Engineer: The target is a response regulator transcription factor from Burkholderiales, possibly just one domain. Our binder is a nanobody, numbered sequentially along its chain.

Target: MPPAYRIAVVESDDLMRQLIVQWLAEAGHTVTVAQPGTLAGLQVDLVIANVSSPRSAAPLVRRLKALQHVPLIVLSARLGRGQGTSAPLIGQLGAAAVLPKPFTHGELMQAVETAMG

Starting nanobody: QVQLVESGGGLVQAGGSLRLSCAASGRTSSIYVMGWFRQAPGKEREIVGAIFWLTGSTYYADSVRGRVTISRDYAQNTVYLQMNSLKPEDTAVYYCAAISGGEVGPYKSPESYNYWGQGTQVTVSS

In silico complex, binder last:
């Protein structure tokens, strides 16, 4: 049986959020929809968070510093699979992976497996 | 904020079929999972199956696998439970339930569901 994780999802786009949550829940994970301001109060194994701009990243960075050693998957339409304009910030966040939008179910599941791995 | 209304229960002979419906209303845009549960007298409430609202993926408990089908009508915010080859052991109150809002716990557990219908009785006679 694959392990089940507690996963926080930070994504403001309703359709994308619903899809991510449903894919993760279907895989057996417990999923909490979160905001950057609520992350510090959660006990989770993994954070999956959208980073669409440097401005949106700052509150996330602050909250993630309170979550010691929790892996982070960054979702972004503005970041390529290689280095991009947010690469130094992603390094500061200690991201386990960057998942460019759009992504498939399989790509999301692989990113989770790699981050927890 | 989500209301669920089941219908379609009744008396049916063993070997027969029955289709239950669950109409969802209210703030349905935040529904993640719809589940069907049943509770026989003196027994705990158990999952029959579930459907993921956006993706359409389904789960069926082993006790009913191959005999039930869950489907949805997206336009009418309605899910269905088609039950075939019914047995007296299927006699129970059947409940529609939803996981909606900010936390999606294990979908096989009744405790994960925050909205419940009133239930509809299914009685299977020999």
């Amino acid at each position: 049986m694959p392990p089940a994780y507690r996963i926080a999802v930070v994504e403001s786009d309703d359709l994308m959020r619903q899809l991510i949550v449903q894919w993760l829940a279907e895989a057996g994970h417990t999923v909490t929809v979160a905001q950057p301001g609520t992350l510090a109060g959660l006990q989770v194994d993994l954070v999956i968070a959208n980073v669409s701009s440097p401005r949106s990243a700052a509150p996330l960075v602050r909250r993630l510093k309170a979550l010691q050693h929790v892996p982070l998957i960054v979702l972004s339409a503005r970041l390529g699979r290689g280095q991009g304009t947010s690469a130094p910030l992603i390094g500061q966040l200690g991201a386990a992976a960057v998942l460019p939008k759009p992504f498939t179910h399989g790509e999301l599941m692989q990113a989770v497996e790699t981050a927890m791995g | 904020q989500v209301q669920l209304v089941e219908s379609g229960g009744g008396l049916v002979q063993a070997g027969g079929s029955l289709r239950l419906s669950c109409a969802a209303s209210g703030r349905t845009s935040s529904i993640y999972v719809m589940g069907w549960f049943r509770q026989a007298p003196g027994k705990e409430r158990e999952i029959v199956g579930a459907i993921f609202w956006l993706t359409g993926s389904t789960y069926y408990a082993d006790s009913v696998r191959g005999r039930v089908t869950i489907s949805r009508d997206y336009a009418q915010n309605t899910v269905y439970l088609q039950m075939n080859s019914l047995k007296p052991e299927d006699t129970a109150v059947y409940y529609c339930a939803a996981i909606s809002g900010g936390e999606v716990g294990p979908y096989k557990s009744p405790e994960s569901y925050n909205y419940w219908g009133q239930g509809t009785q299914v009685t299977v006679s020999s």

Where is the site?

Analyst: It spans a target helix, including Q18, L19, V21, Q22, A25 and E26, and a strand from T30 to V33. The nanobody's CDR1 and CDR2 loops meet the helix, while CDR3 pairs with the strand. All structures and binding changes here are computed, with no measurement to confirm them.

Engineer: In the nanobody, what about F to H at position 52 and S to A at position 57?

Analyst: F52 rests against target Q22, A25 and E26, and S57 hydrogen-bonds to E26. The calculation strongly disfavors this mutant. No reliable pose emerges, perhaps because ring packing and the hydroxyl's bond both suffer.

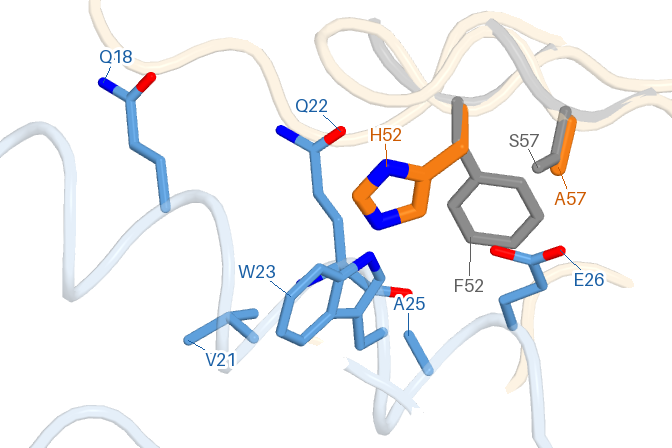
F to H at 52 and S to A at 57, overlaid on the earlier pose near Q22, A25 and E26, with old side chains gray, new ones orange and target residues blue. The close-ups each come from a single predicted structure, whose polar contacts are dashed; the text goes by what most predictions agree on, which may be fewer bonds.

Engineer: And F to H at position 52 with W to H at position 53?

Analyst: Beside F52, W53 makes a backbone hydrogen bond to target Q22. This is also heavily disfavored, with no dependable placement. Smaller, more polar rings may support CDR2 poorly.

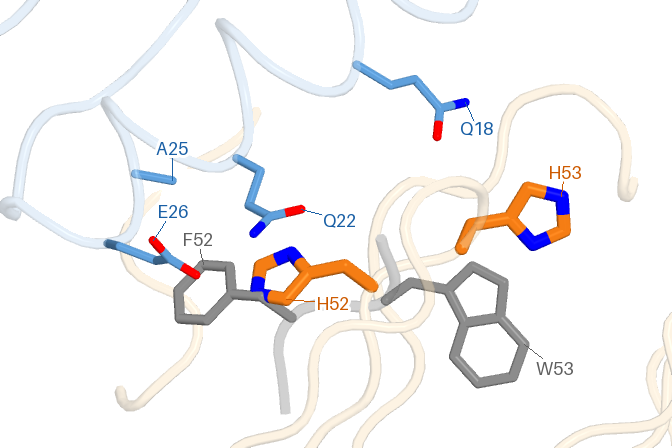
F to H at 52 and W to H at 53, near target Q22, A25 and E26.

Engineer: Y to P at position 32, with Y to W at position 107?

Analyst: Y32 lies against target Q18, V21 and Q22; Y107 grazes A25 and E26. The calculation is roughly indifferent, so the start remains the current lead. W107 meets A25 and hydrogen-bonds to its backbone, but P32 keeps only Q22, and nanobody V104 loses V21. Gains and losses may cancel.

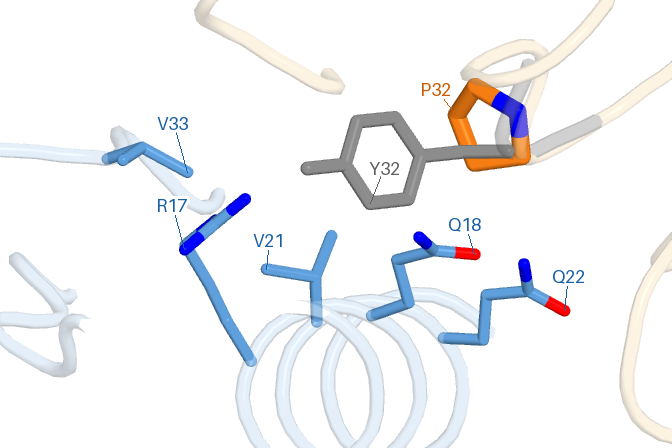
Y to P at 32, near target Q18, V21 and Q22.

Engineer: L to N at position 54, with P to L at position 106?

Analyst: L54 contacts target Q18 and L19, with a backbone bond to Q22; P106 skims target T30. The pair is strongly disfavored and has no trustworthy pose. Polar asparagine may be a poor neighbor for L19, though losing proline's rigidity could contribute.

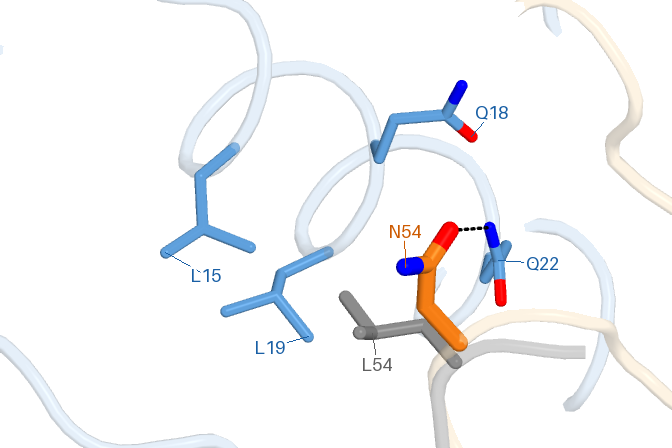
L to N at 54, near target Q18, L19 and Q22.

Engineer: F to N at position 52, with Y to E at position 107?

Analyst: Both rings adjoin target A25 and E26, Y107 only lightly. The calculation heavily disfavors replacing them. Docking becomes uncertain, plausibly because aromatic surface disappears and a negative charge approaches E26.

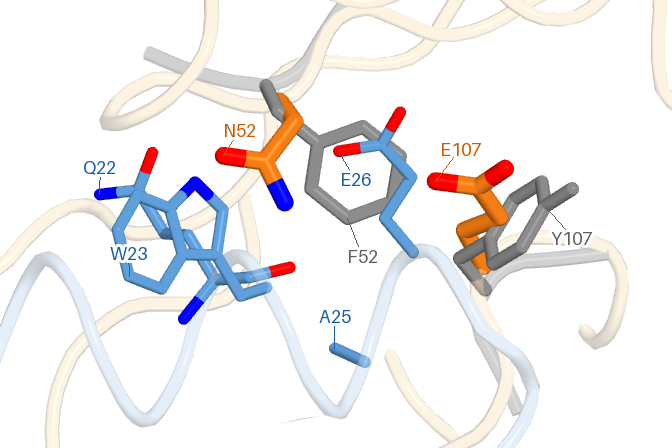
F to N at 52 and Y to E at 107, overlaid on the earlier pose near target A25 and E26.

Engineer: T to A at position 55, with G to M at position 102?

Analyst: Both use their backbones, T55 bonding to target Q22 and G102 to V33. This mutant is favored and becomes the current lead. Both bonds survive, and M102 adds side-chain contact with V33, though nanobody L54 loses Q18. The added hydrophobic contact may explain it, but neither mutation is isolated.

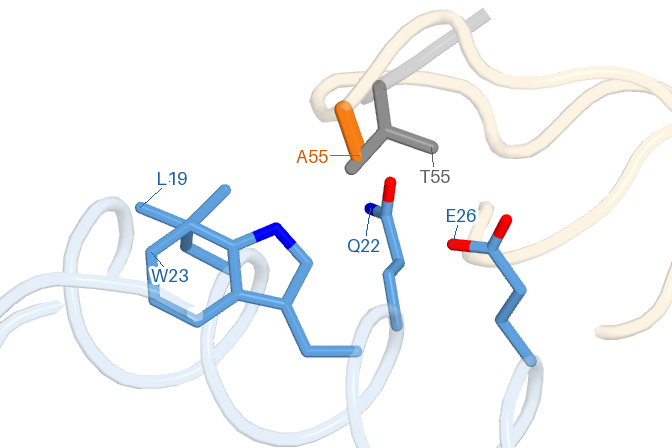
T to A at 55, near target Q22 and E26.

Engineer: On that lead, F to I at position 52 and E to G at position 103?

Analyst: F52 covers the target helix, while E103 brushes target V31 and T32. The result is strongly disfavored, without a credible pose. Isoleucine may not replace a flat ring, and glycine may loosen CDR3.

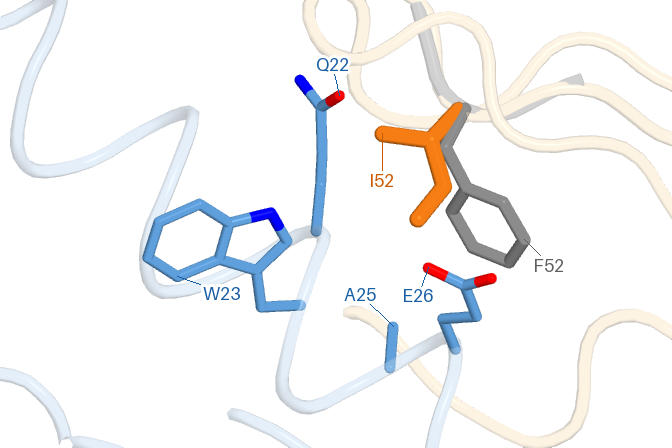
F to I at 52, overlaid on the earlier pose near target Q22, A25 and E26.

Engineer: A to V at position 55, with V to L at position 104?

Analyst: A55 has the backbone bond to target Q22; V104 touches V21 and pairs with V31's backbone. The calculation disfavors this by a wide margin. Yet those contacts persist, V55 adds packing against Q22, and L54 regains Q18. The contacts don't explain the loss.

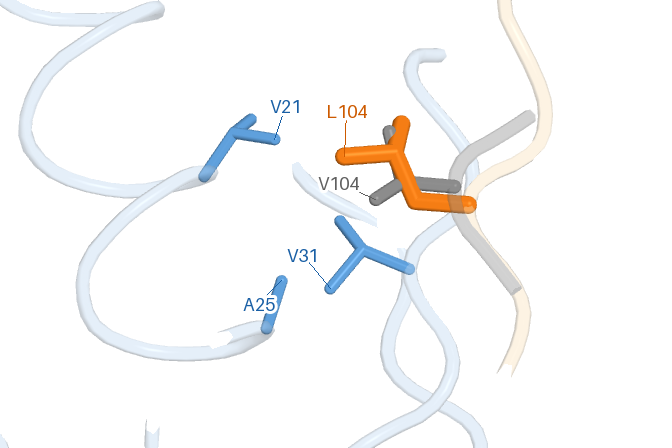
V to L at 104, near target V21, A25 and V31.

Engineer: S to G at position 30, again with V to L at position 104?

Analyst: Nanobody S30 has no lasting contact, while V104 bridges the target's helix and strand. Again the mutant is strongly disfavored, now with no reliable pose. The recurring leucine is suspect, perhaps fitting that junction poorly.

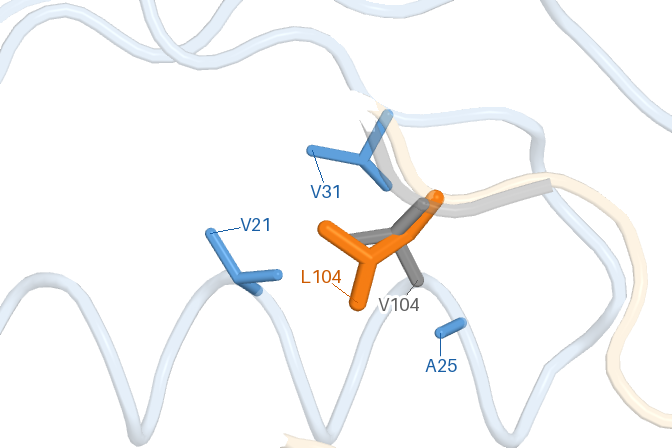
V to L at 104, beside target V21 and V31.

Engineer: L to F at position 54, with S to P at position 57?

Analyst: L54 now rests on target L19 and bonds to Q22; S57 bonds to E26. These mutations are heavily disfavored, leaving the pose unresolved. The ring may crowd the helix, while proline removes the hydroxyl and could distort CDR2.

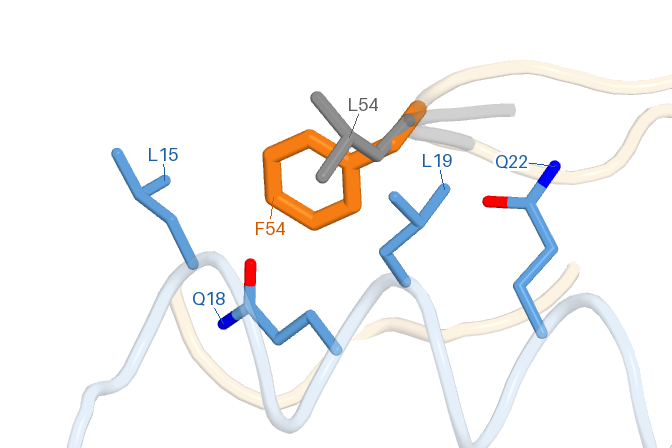
L to F at 54, near target Q18, L19 and Q22.

Engineer: Y to F at position 32, with S to E at position 57?

Analyst: Y32 leans on target Q18, V21 and Q22, and S57 partners E26. The calculation strongly disfavors the pair and settles on no convincing complex. Repulsion between E57 and target E26 is a plausible cause.

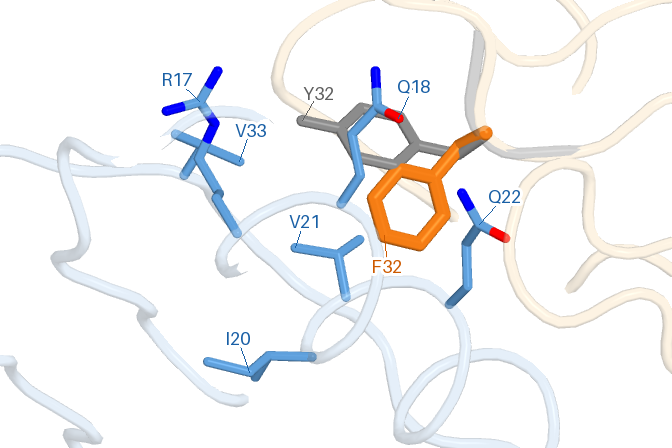
Y to F at 32, overlaid on the earlier pose near target Q18, V21 and Q22.

Engineer: L to I at position 54, with Y to W at position 107?

Analyst: L54's side chain meets target L19, and Y107 now rests against E26. Favored by the calculation, this becomes the current lead, retaining A55 and M102. I54 contacts Q18, L19 and Q22, keeping its backbone bond. W107 covers A25 and E26 and hydrogen-bonds to A25's backbone. Nanobody E103 also gains target T30, and V104 gains A25. Closer packing probably helps, though the credit cannot be divided.

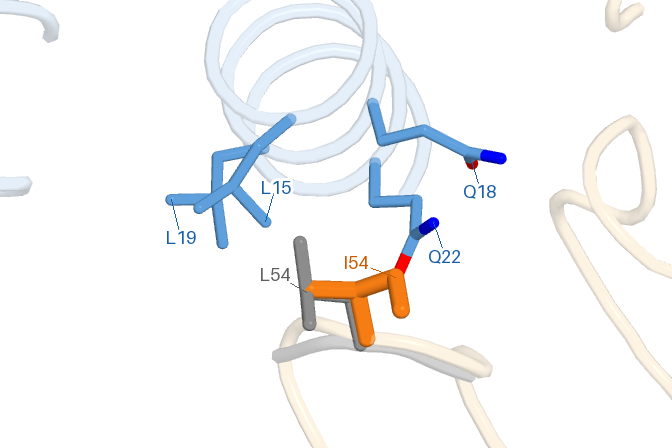
L to I at 54, near target Q18, L19 and Q22.

Engineer: From there, V to F at position 104 and G to R at position 105?

Analyst: V104 sits against target V21 and A25 while bonding to V31; G105 grazes target T30. The mutant is strongly disfavored and lacks a dependable pose. Such bulk may obstruct strand pairing.

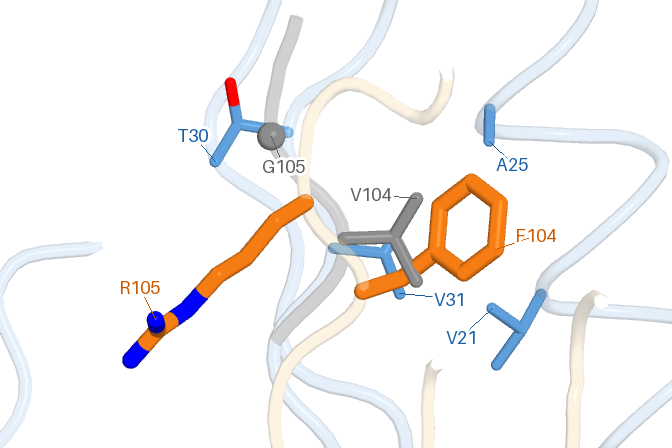
V to F at 104 and G to R at 105, near target V21, A25, T30 and V31.

Engineer: F to Y at position 52, with P to Y at position 106?

Analyst: F52 still contacts target Q22, A25 and E26; P106 skims target T30. The calculation heavily disfavors this, and placement is uncertain. Even an added hydroxyl may not fit at 52, but Y106 could be responsible.

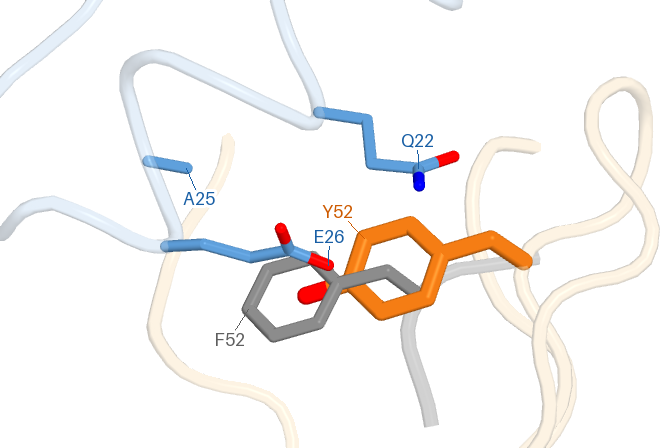
F to Y at 52, near target Q22, A25 and E26.

Engineer: Y to F at position 32, with S to R at position 57?

Analyst: Y32 spans target Q18, V21 and Q22, and S57 bonds to E26. This is strongly disfavored. R57 forms a salt bridge with E26, but F32 loses Q22 and W107 loses its packing against A25. Complementary charge apparently cannot offset the poorer fit.

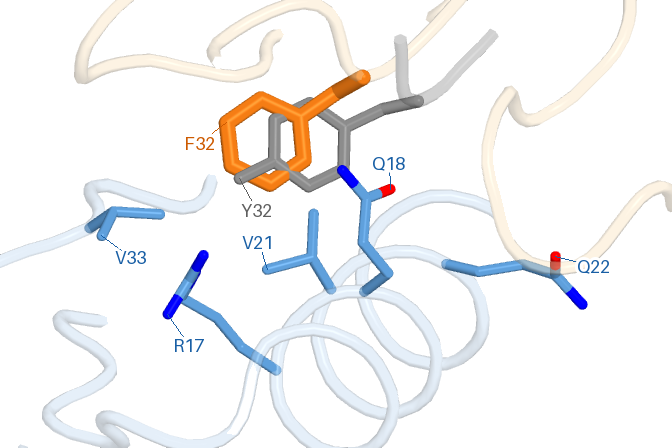
Y to F at 32, near target Q18, V21 and Q22.

Engineer: A to T at position 55, with V to I at position 104?

Analyst: A55 bonds to target Q22; V104 engages V21, A25 and V31. The calculation plainly disfavors the combination. Those contacts remain, and T55 adds a hydrogen bond to E26, so contacts alone offer no explanation. Slight crowding is possible.

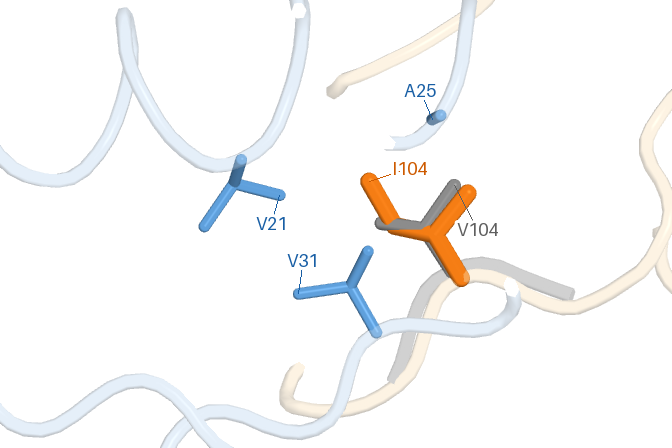
V to I at 104, near target V21, A25 and V31.

Engineer: S to L at position 30, with P to N at position 106?

Analyst: Nanobody S30 brushes target Q18, and P106 target T30. The mutant is neither favored nor disfavored, so the current lead stays. Neither replacement holds a lasting contact, suggesting these positions are peripheral.

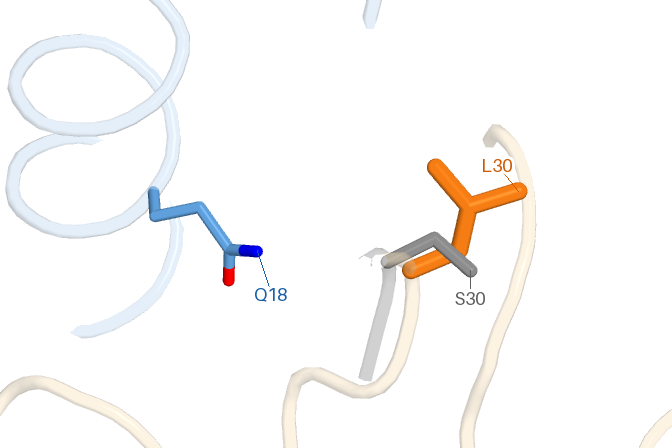
S to L at 30, near target Q18.

Engineer: S to N at position 30, with V to S at position 104?

Analyst: S30 only skims target Q18, whereas V104 engages helix and strand. The calculation strongly disfavors it. N30 makes no stable contact; S104 hydrogen-bonds to V31's backbone but loses V21 and A25. Nanobody S29 and Y32 lose Q18, and E103 loses target T30. Removing a hydrophobic anchor probably loosens the interface.

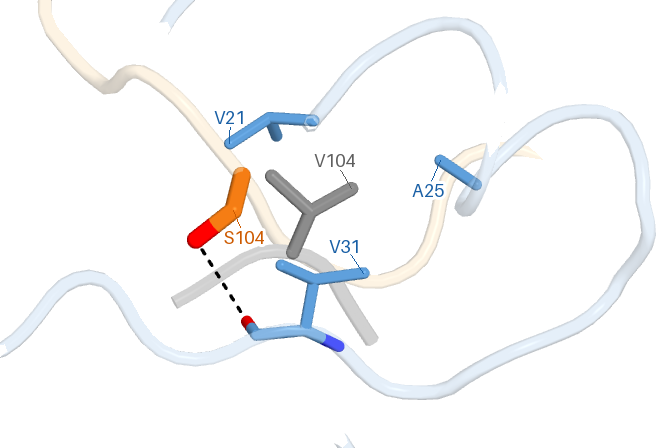
V to S at 104, near target V21, A25 and V31.

Engineer: Which design is best overall?

Analyst: The current lead, carrying I54, A55, M102 and W107. The calculation strongly favors it over the start, with a confidently modelled interface.

Final nanobody: QVQLVESGGGLVQAGGSLRLSCAASGRTSSIYVMGWFRQAPGKEREIVGAIFWIAGSTYYADSVRGRVTISRDYAQNTVYLQMNSLKPEDTAVYYCAAISGMEVGPWKSPESYNYWGQGTQVTVSS

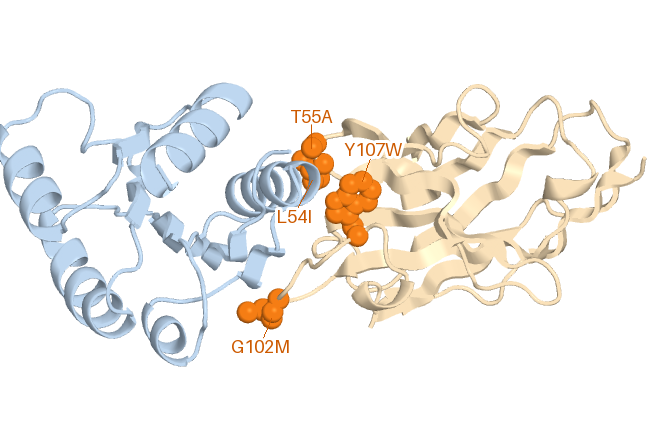
The final complex, target pale blue and nanobody pale orange, with changed side chains as orange spheres.

Engineer: What does this target want from a binder?

Analyst: The predictions favor close packing around backbone hydrogen bonds: nanobody S29 to target Q18, positions 53 to 55 to Q22, and 102 and 104 to the strand. Against the helix, they favor phenylalanine at 52, isoleucine at 54, small alanine at 55, serine at 57 for E26, and tryptophan at 107 for A25, with Y32 retained. Along the strand, they favor methionine at 102 against V33 and valine at 104, reaching V21 and A25.

They argue against replacing F52 or S57, larger or polar side chains at 104, and negative charge near target E26. Because every mutant combines mutations, these individual preferences remain inferences.